Fitting a nanobody to the mycofactocin system protein MftB

This site on MftB, a mycofactocin system protein from Devosia, poses a mixed chemical problem. Nonpolar side chains on helices lie near a strand with backbone groups available for hydrogen bonding and a loop bearing a negative charge. A binder has to cover the oily surfaces while compensating any polar groups it takes away from water. All structures and binding effects here are computed predictions, with no experimental measurement behind them.

Target sequence: MTEIAPDTKFSSVDGIEVNRVPDGAMVYQNERERVHFLNPTALIVFELCGLNKTAGEIEAFIADAFGLDVAPTEAVKDCLASLLDEGLVVCAPSSAAP

Starting nanobody: QVQLVESGGGVVQTGDSLMLSCTVSGHTSSIQAVGWFRQTPRKQREFVAAIITSSGTTIYGNSVKGRFTVSRDNAKNMVYLRMNSLKPEDTAVYFCAVNEDEFGVITHESSFDYWGQGTQVTVSS

Predicted complex (target, then binder):
Amino acid sequence: MTEIAPDTKFSSVDGIEVNRVPDGAMVYQNERERVHFLNPTALIVFELCGLNKTAGEIEAFIADAFGLDVAPTEAVKDCLASLLDEGLVVCAPSSAAP
Amino acid sequence: QVQLVESGGGVVQTGDSLMLSCTVSGHTSSIQAVGWFRQTPRKQREFVAAIITSSGTTIYGNSVKGRFTVSRDNAKNMVYLRMNSLKPEDTAVYFCAVNEDEFGVITHESSFDYWGQGTQVTVSS
């Protein structure tokens, strides 16, 4: 299992085409000729990765956006792991100090 | 709990059409998407198609786009996969699966929580 620390920073990947629809987005990986569908909450996670947010920032944003008392840490980490596994996002190198 | 039963598999010839059905029963109120996957003799499980329950949005894998159609009958809790212009390469065990995760990559098999037992489709030359 991929361990994702709260200060792990994410980045988008080049060559990804996003077509938004009312219930999420269709995401095409041009080099792999693969199509993916991200549901609305996974799309939010994906977009925050494109803004170079950390796992902790993503979790906090989700908690605030959905009015949750407790951040859905495990669900967000599982989503991030799936995005990493499919090559839709990458972890930023540790050149930046926490 | 969600139970899934596939039906409609069989042996057909190249160029034929076939329709698979997936009966979805049990606690269906949490279902976000119903997907079809297939497993070939090479042991690779491949995404085939999915339908999003809230909007009816359909997603297709590149290898079946334009030939297969996924649809849902909400009143019957049935999901269908219509397969046209079948090729020997389409030979596989076809599985339907259900996604209940709120944070899901719908085309990734790990996003699916419940799986049927599969139905064999064999396409002869």

Residues are numbered sequentially along each chain, not by an antibody scheme. At the start, the nanobody's CDR2 loop lies against target Asp23, Met26 and Phe37. Its CDR3 loop pairs with the backbone of target Phe37 and Asn39 and reaches onto the helices. Each mutant is made from, and compared with, the best design so far, called the parent.

T57R changes the nanobody's Thr57 in CDR2, which hydrogen bonds to target Asp23. The predicted outcome for engagement of the target is a large improvement. Arg57 forms a salt bridge with Asp23 and lies against target Val21, Asp23 and Phe37, while CDR3 contacts around target Thr41 rearrange. Arginine probably suits this spot because its charged tip meets the carboxylate while its long stem covers nonpolar surface. This mutant becomes the parent.

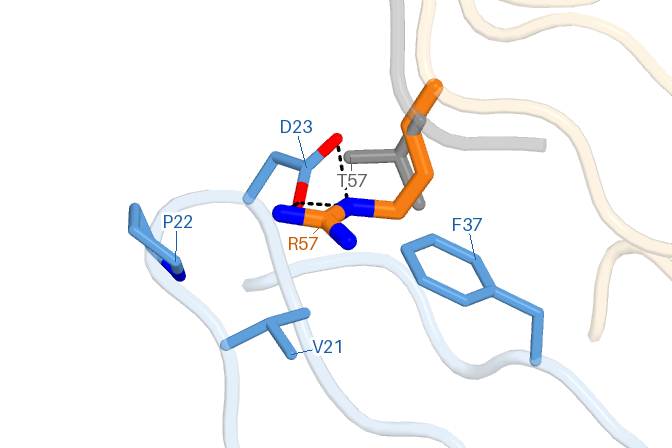
T57R beside target Val21, Pro22, Asp23 and Phe37, with the old side chain gray, the new one orange and target residues blue. Dashes in these pictures mark polar contacts in a single prediction; some don't hold up in repeat predictions, and the text doesn't count them.

G104S adds a side chain at Gly104 in CDR3, whose backbone hydrogen bonds to target Asn39. In this mutant, modelled recognition of the target is poorer. Ser104 keeps the backbone bonds and adds a side-chain bond to Asn39, but the nanobody's Glu102 trades its side-chain hold on target Thr41 for backbone contacts, and its Phe103 loses a backbone bond to Thr41. That disturbance may outweigh the gain. The parent stays.

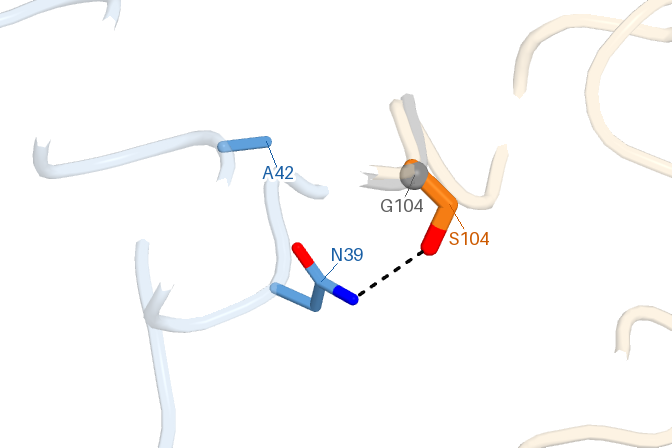
G104S with target Asn39 and Ala42.

T107W replaces the nanobody's Thr107, which rests on target His36 and hydrogen bonds to it and to the backbone of target Val35. By the model's reckoning, the mutant is a far weaker binder than the parent. No reliable bound arrangement emerges, so there are no new contacts to read. The indole ring may be too bulky for a position so close to the target's strand.

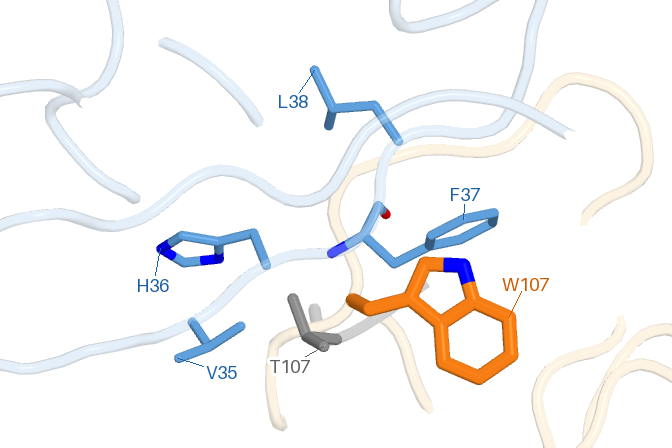
T107W with target Val35, His36, Phe37 and Leu38.

F103L alters the nanobody's Phe103, whose ring sits among target Thr41, Val45, Ile62, Pro72, Ala75, Val76 and Cys79. The computed outcome for engagement is a large loss. Leu103 touches only Thr41, Ala75 and Val76 in this largely nonpolar pocket. Leucine is hydrophobic too, but it apparently cannot fill the space the ring occupies.

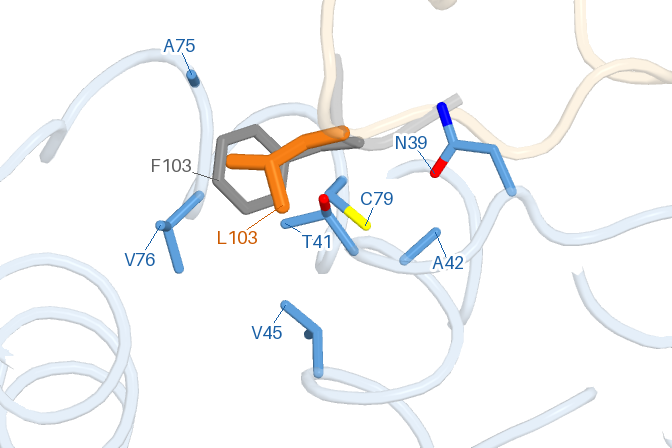
F103L with target Thr41, Val45, Ala75, Val76 and Cys79.

F103K puts lysine in place of the same pocket-filling ring. Predicted recognition of the target is far poorer, and the model cannot place the mutant with confidence. A likely reason is the cost of stripping water from a charged amine among mostly nonpolar neighbours.

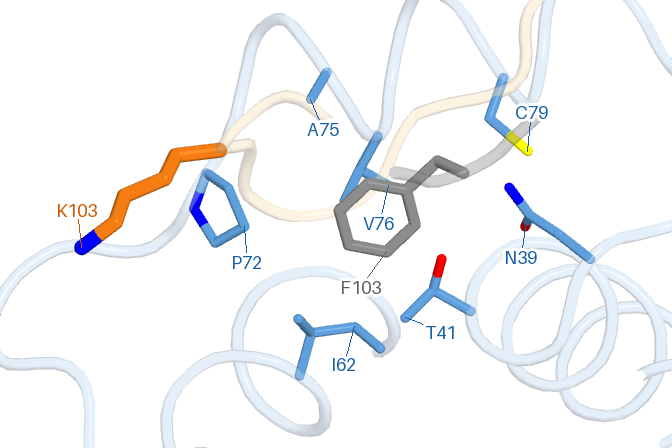
F103K laid onto the parent's pose, with target Thr41, Ile62, Pro72, Ala75, Val76 and Cys79.

R57L exchanges the nanobody's Arg57, which pairs with target Asp23 and covers target Val21 and Phe37. The model rates this mutant a much weaker binder than the parent and finds no dependable pose. Leucine offers neither arginine's salt bridge nor threonine's hydrogen bond, which suggests that Asp23 needs a polar partner here.

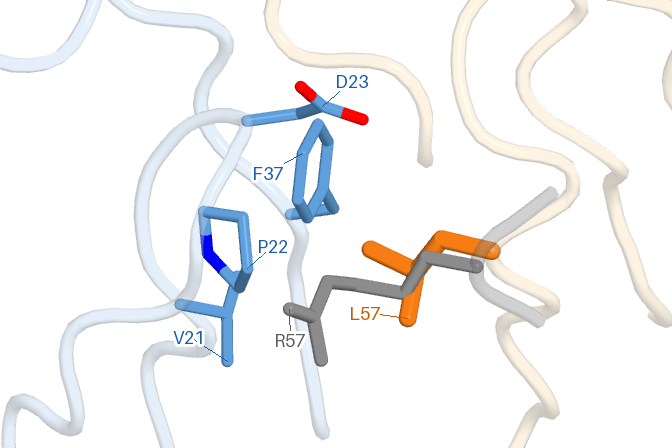
R57L with target Val21, Pro22, Asp23 and Phe37.

T107Q returns to the nanobody's Thr107, the partner of target Val35 and His36. The predicted result is a loss of engagement. Gln107 keeps the bond to the Val35 backbone, still leans on His36 and gains a bond to target Arg34, while the nanobody's Gln32 gains one to target Asn39. However, the hydrogen bond to His36 disappears, as does that between nanobody Glu102 and target Thr41. Taken with the tryptophan result, this points to a preference for a compact polar residue.

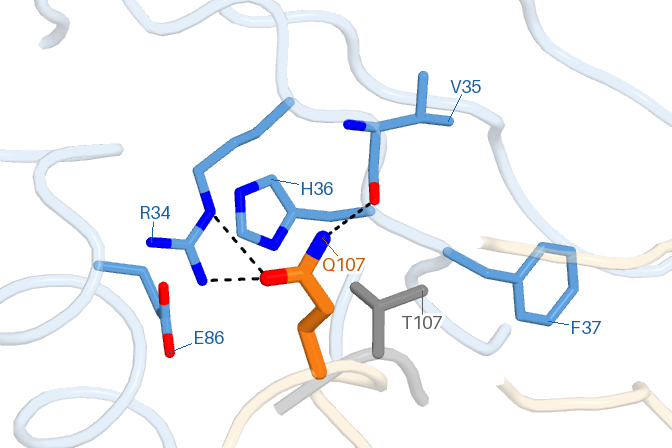
T107Q with target Arg34, Val35, His36, Phe37 and Glu86.

E102D shortens the nanobody's Glu102, which touches and hydrogen bonds to target Thr41. In this mutant, computed recognition is better. Asp102 still rests against Thr41, without the hydrogen bond, and new packing appears between nanobody Ile59 and target Val35 and between nanobody His108 and target Asp85. The shorter side chain may let the loops settle more comfortably while keeping the charge. The parent now carries T57R and E102D.

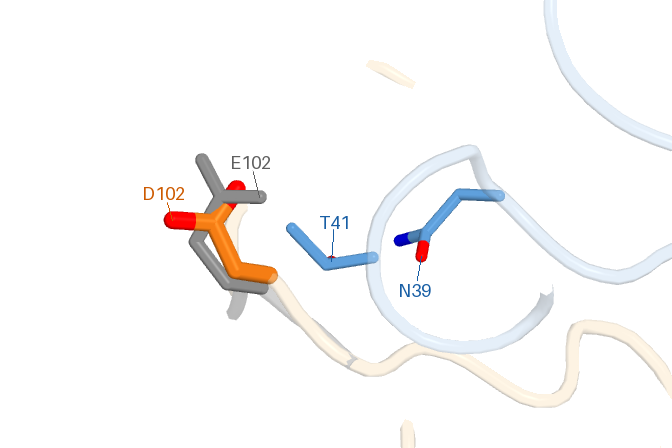
E102D with target Asn39 and Thr41.

F103S swaps the nanobody's Phe103, still seated between target Val45, Val76 and their neighbours, for serine. By the model's reckoning, the mutant binds far more weakly than the parent. Its placement is uncertain, but a small hydroxyl side chain would presumably leave most of the pocket empty.

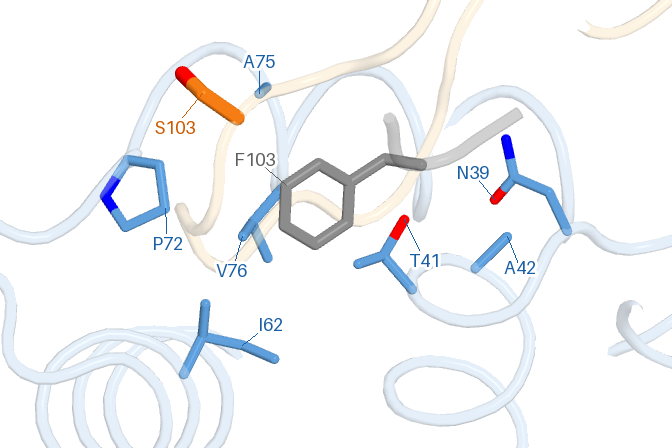
F103S laid onto the parent's pose, with target Thr41, Ile62, Pro72, Ala75 and Val76.

G104S is now made in the parent containing Asp102, where the nanobody's Gly104 again bonds through its backbone to target Asn39. The predicted outcome for engagement is an improvement. Ser104 preserves those bonds, this time without a side-chain bond, and the neighbouring contacts with target Thr41 survive, although nanobody Ile59 leaves target Val35. No new contact explains the gain. The two G104S mutants differ only at position 102, so serine's effect appears to depend on that neighbour. Ser104 joins Arg57 and Asp102 in the parent.

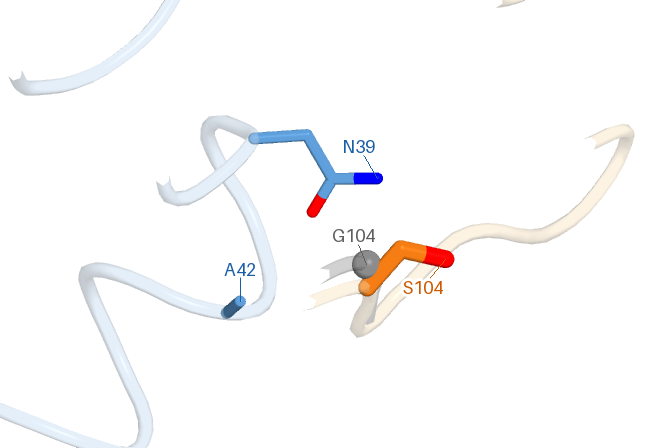
G104S with target Asn39 and Ala42.

F103V places valine where the nanobody's Phe103 spans the target's nonpolar pocket. Modelled recognition is far poorer. Val103 touches target Thr41, Ala42, Ala75 and Cys79 but does not reach Val45, Ile62, Pro72 or Val76. As with leucine, nonpolar character without the ring's size and shape seems insufficient.

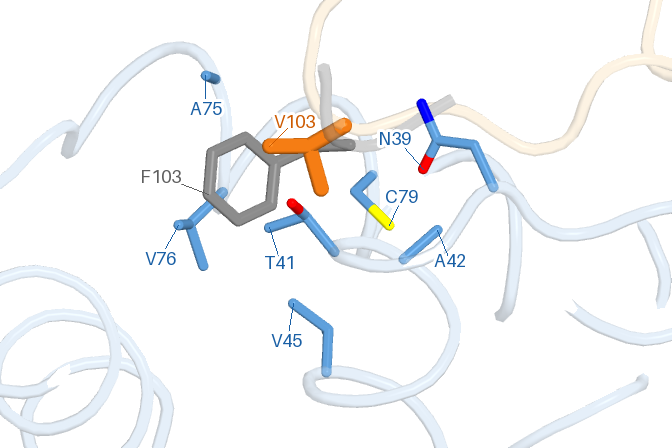
F103V with target Thr41, Ala42, Val45, Ala75, Val76 and Cys79.

I106F enlarges the nanobody's Ile106, which lies against target Phe37 and pairs with its backbone. The mutant is predicted to be a much weaker binder than the parent. Phe106 retains both interactions and also touches target Asn39, so the contacts do not account for the drop. One possibility is that branched isoleucine better supports the extended backbone used in this pairing.

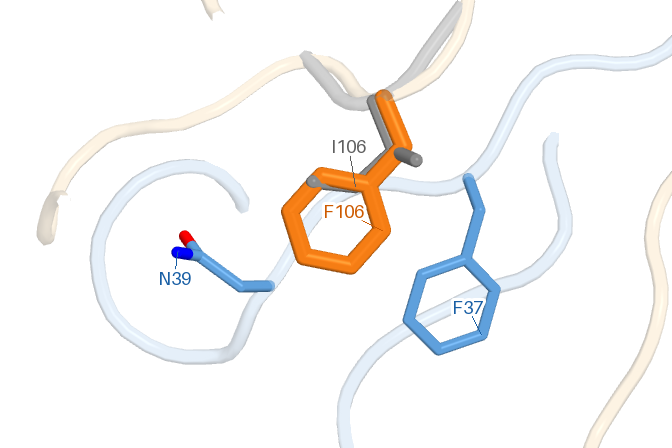
I106F with target Phe37 and Asn39.

S55G removes the side chain of the nanobody's Ser55, which hydrogen bonds to target Asp23. The computed outcome for engagement is essentially no change. Gly55 makes no lasting contact with the target, so the serine's bond seems dispensable, perhaps because nanobody Arg57 already partners Asp23. The parent keeps Ser55.

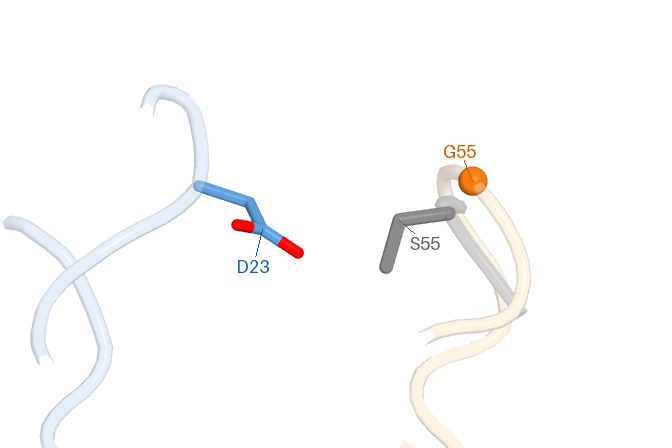
S55G with target Asp23.

D102T replaces the nanobody's Asp102, which rests against target Thr41. In this mutant, predicted recognition is far poorer. Thr102 loses that packing and instead bonds through its backbone to target Asn39 and Thr41. With aspartate ahead of both glutamate and threonine, the position may favor a short acidic side chain, though no salt bridge is seen that would explain a need for charge.

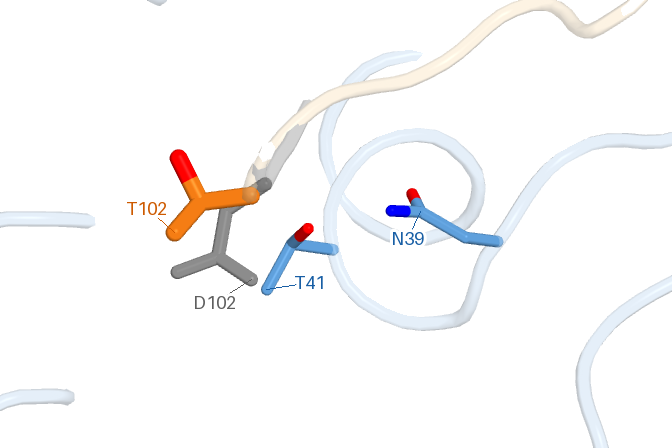
D102T with target Asn39 and Thr41.

I52Y changes the nanobody's Ile52 in CDR2, another residue lying against target Phe37. By the model's reckoning, this is a far weaker binder than the parent. No trustworthy pose results. Tyrosine may crowd the space around Phe37, which nanobody Arg57, Ile59 and Ile106 also share.

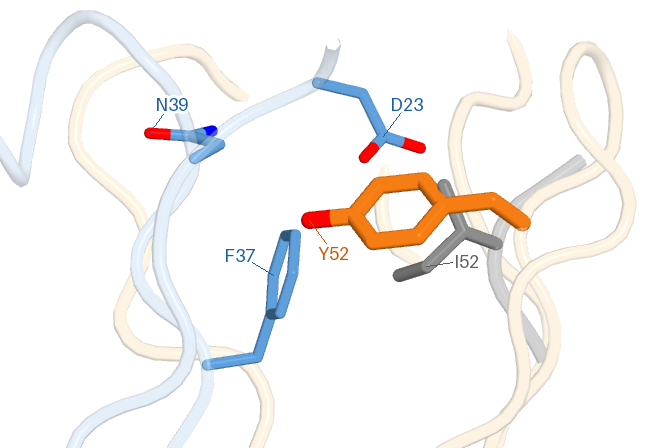
I52Y with target Asp23, Phe37 and Asn39.

F103D substitutes aspartate for the nanobody's Phe103, whose ring contacts target Val45, Ile62 and the rest of the pocket. The predicted effect on engagement is a large loss, and the bound arrangement is unresolved. Aspartate probably combines the difficulties of serine and lysine, being both too small and costly to bury.

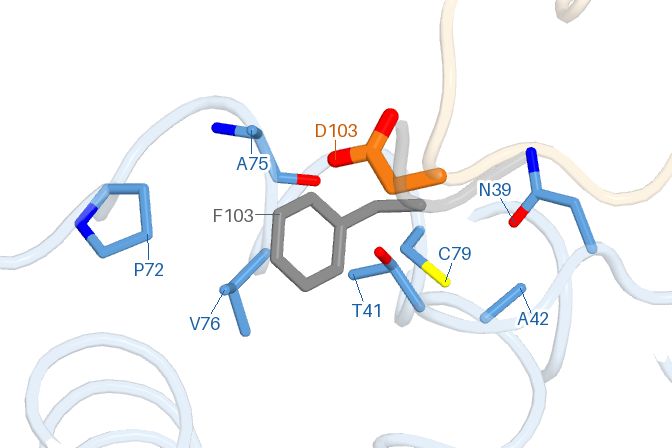
F103D with target Thr41, Pro72, Ala75, Val76 and Cys79.

I106E introduces an acid at the nanobody's Ile106, which meets both the ring and the backbone of target Phe37. Computed recognition is much poorer, with no convincing placement on the target. A flexible, charged side chain is likely a poor cover for that ring. Together with I106F, this suggests that both shape and nonpolar character matter here.

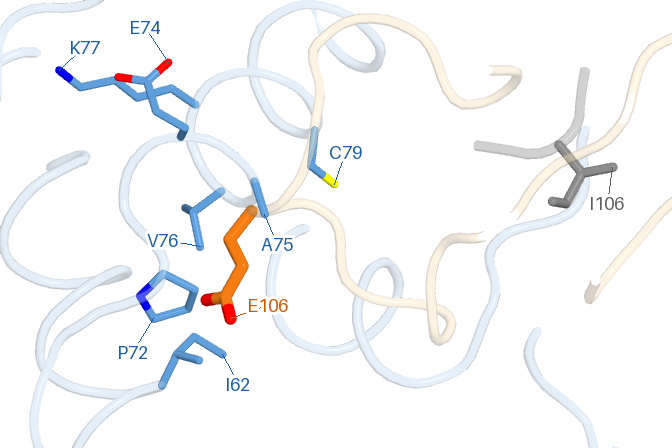
I106E laid onto the parent's pose, with target Ile62, Pro72, Glu74, Ala75, Val76, Lys77 and Cys79.

I52T puts a smaller, polar residue at the nanobody's Ile52, beside target Phe37. The model makes this mutant a weaker binder than the parent. Thr52 still touches Phe37 and adds a hydrogen bond to target Asp23. That bond may not repay the lost nonpolar surface, and with tyrosine also disfavored, a medium-sized aliphatic residue seems the best fit.

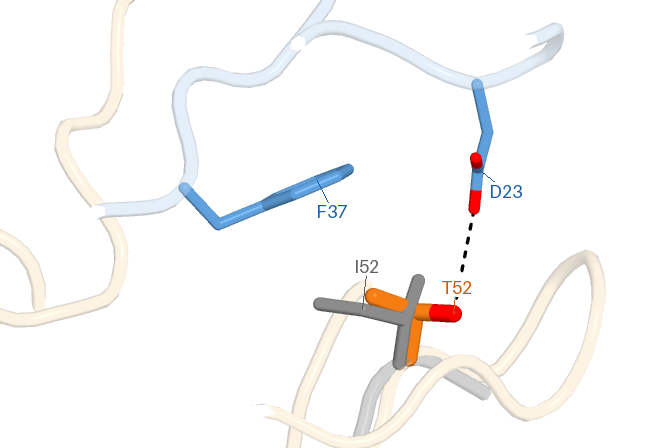
I52T with target Asp23 and Phe37.

The best design overall carries T57R, E102D and G104S. It is predicted to bind far better than the starting nanobody, and its interface is modelled with confidence.

Final nanobody: QVQLVESGGGVVQTGDSLMLSCTVSGHTSSIQAVGWFRQTPRKQREFVAAIITSSGRTIYGNSVKGRFTVSRDNAKNMVYLRMNSLKPEDTAVYFCAVNEDDFSVITHESSFDYWGQGTQVTVSS

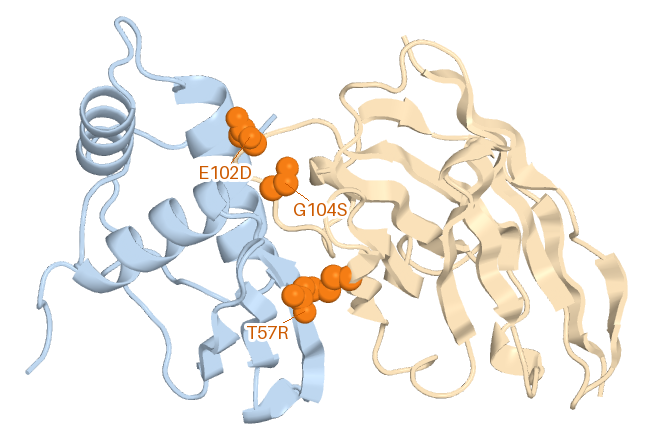
The whole final complex, with the target pale blue, the nanobody pale orange and the side chains that differ from the start as orange spheres.

For this target, the predictions favor a binder with phenylalanine at 103 to fill the nonpolar pocket, and arginine at 57 to pair with target Asp23 while covering target Val21 and Phe37. They favor isoleucine at binder positions 52 and 106 against Phe37, and threonine at 107 beside target His36. Aspartate is preferred at binder position 102, and serine at 104 helps alongside that aspartate but hurts alongside glutamate. The side chain of binder Ser55 appears optional. The CDR3 backbone pairing with target Phe37 and Asn39 persists in the final model, as do contacts from binder Ile59, Val105 and His108, whose preferences remain untested.

The predictions argue against smaller or charged residues at binder position 103, leucine at 57, threonine at 52 or 102, glutamate at 106, glutamine at 107, and aromatic bulk at 52, 106 or 107. They also caution against chasing an extra hydrogen bond when it costs nonpolar surface or unsettles neighbouring contacts.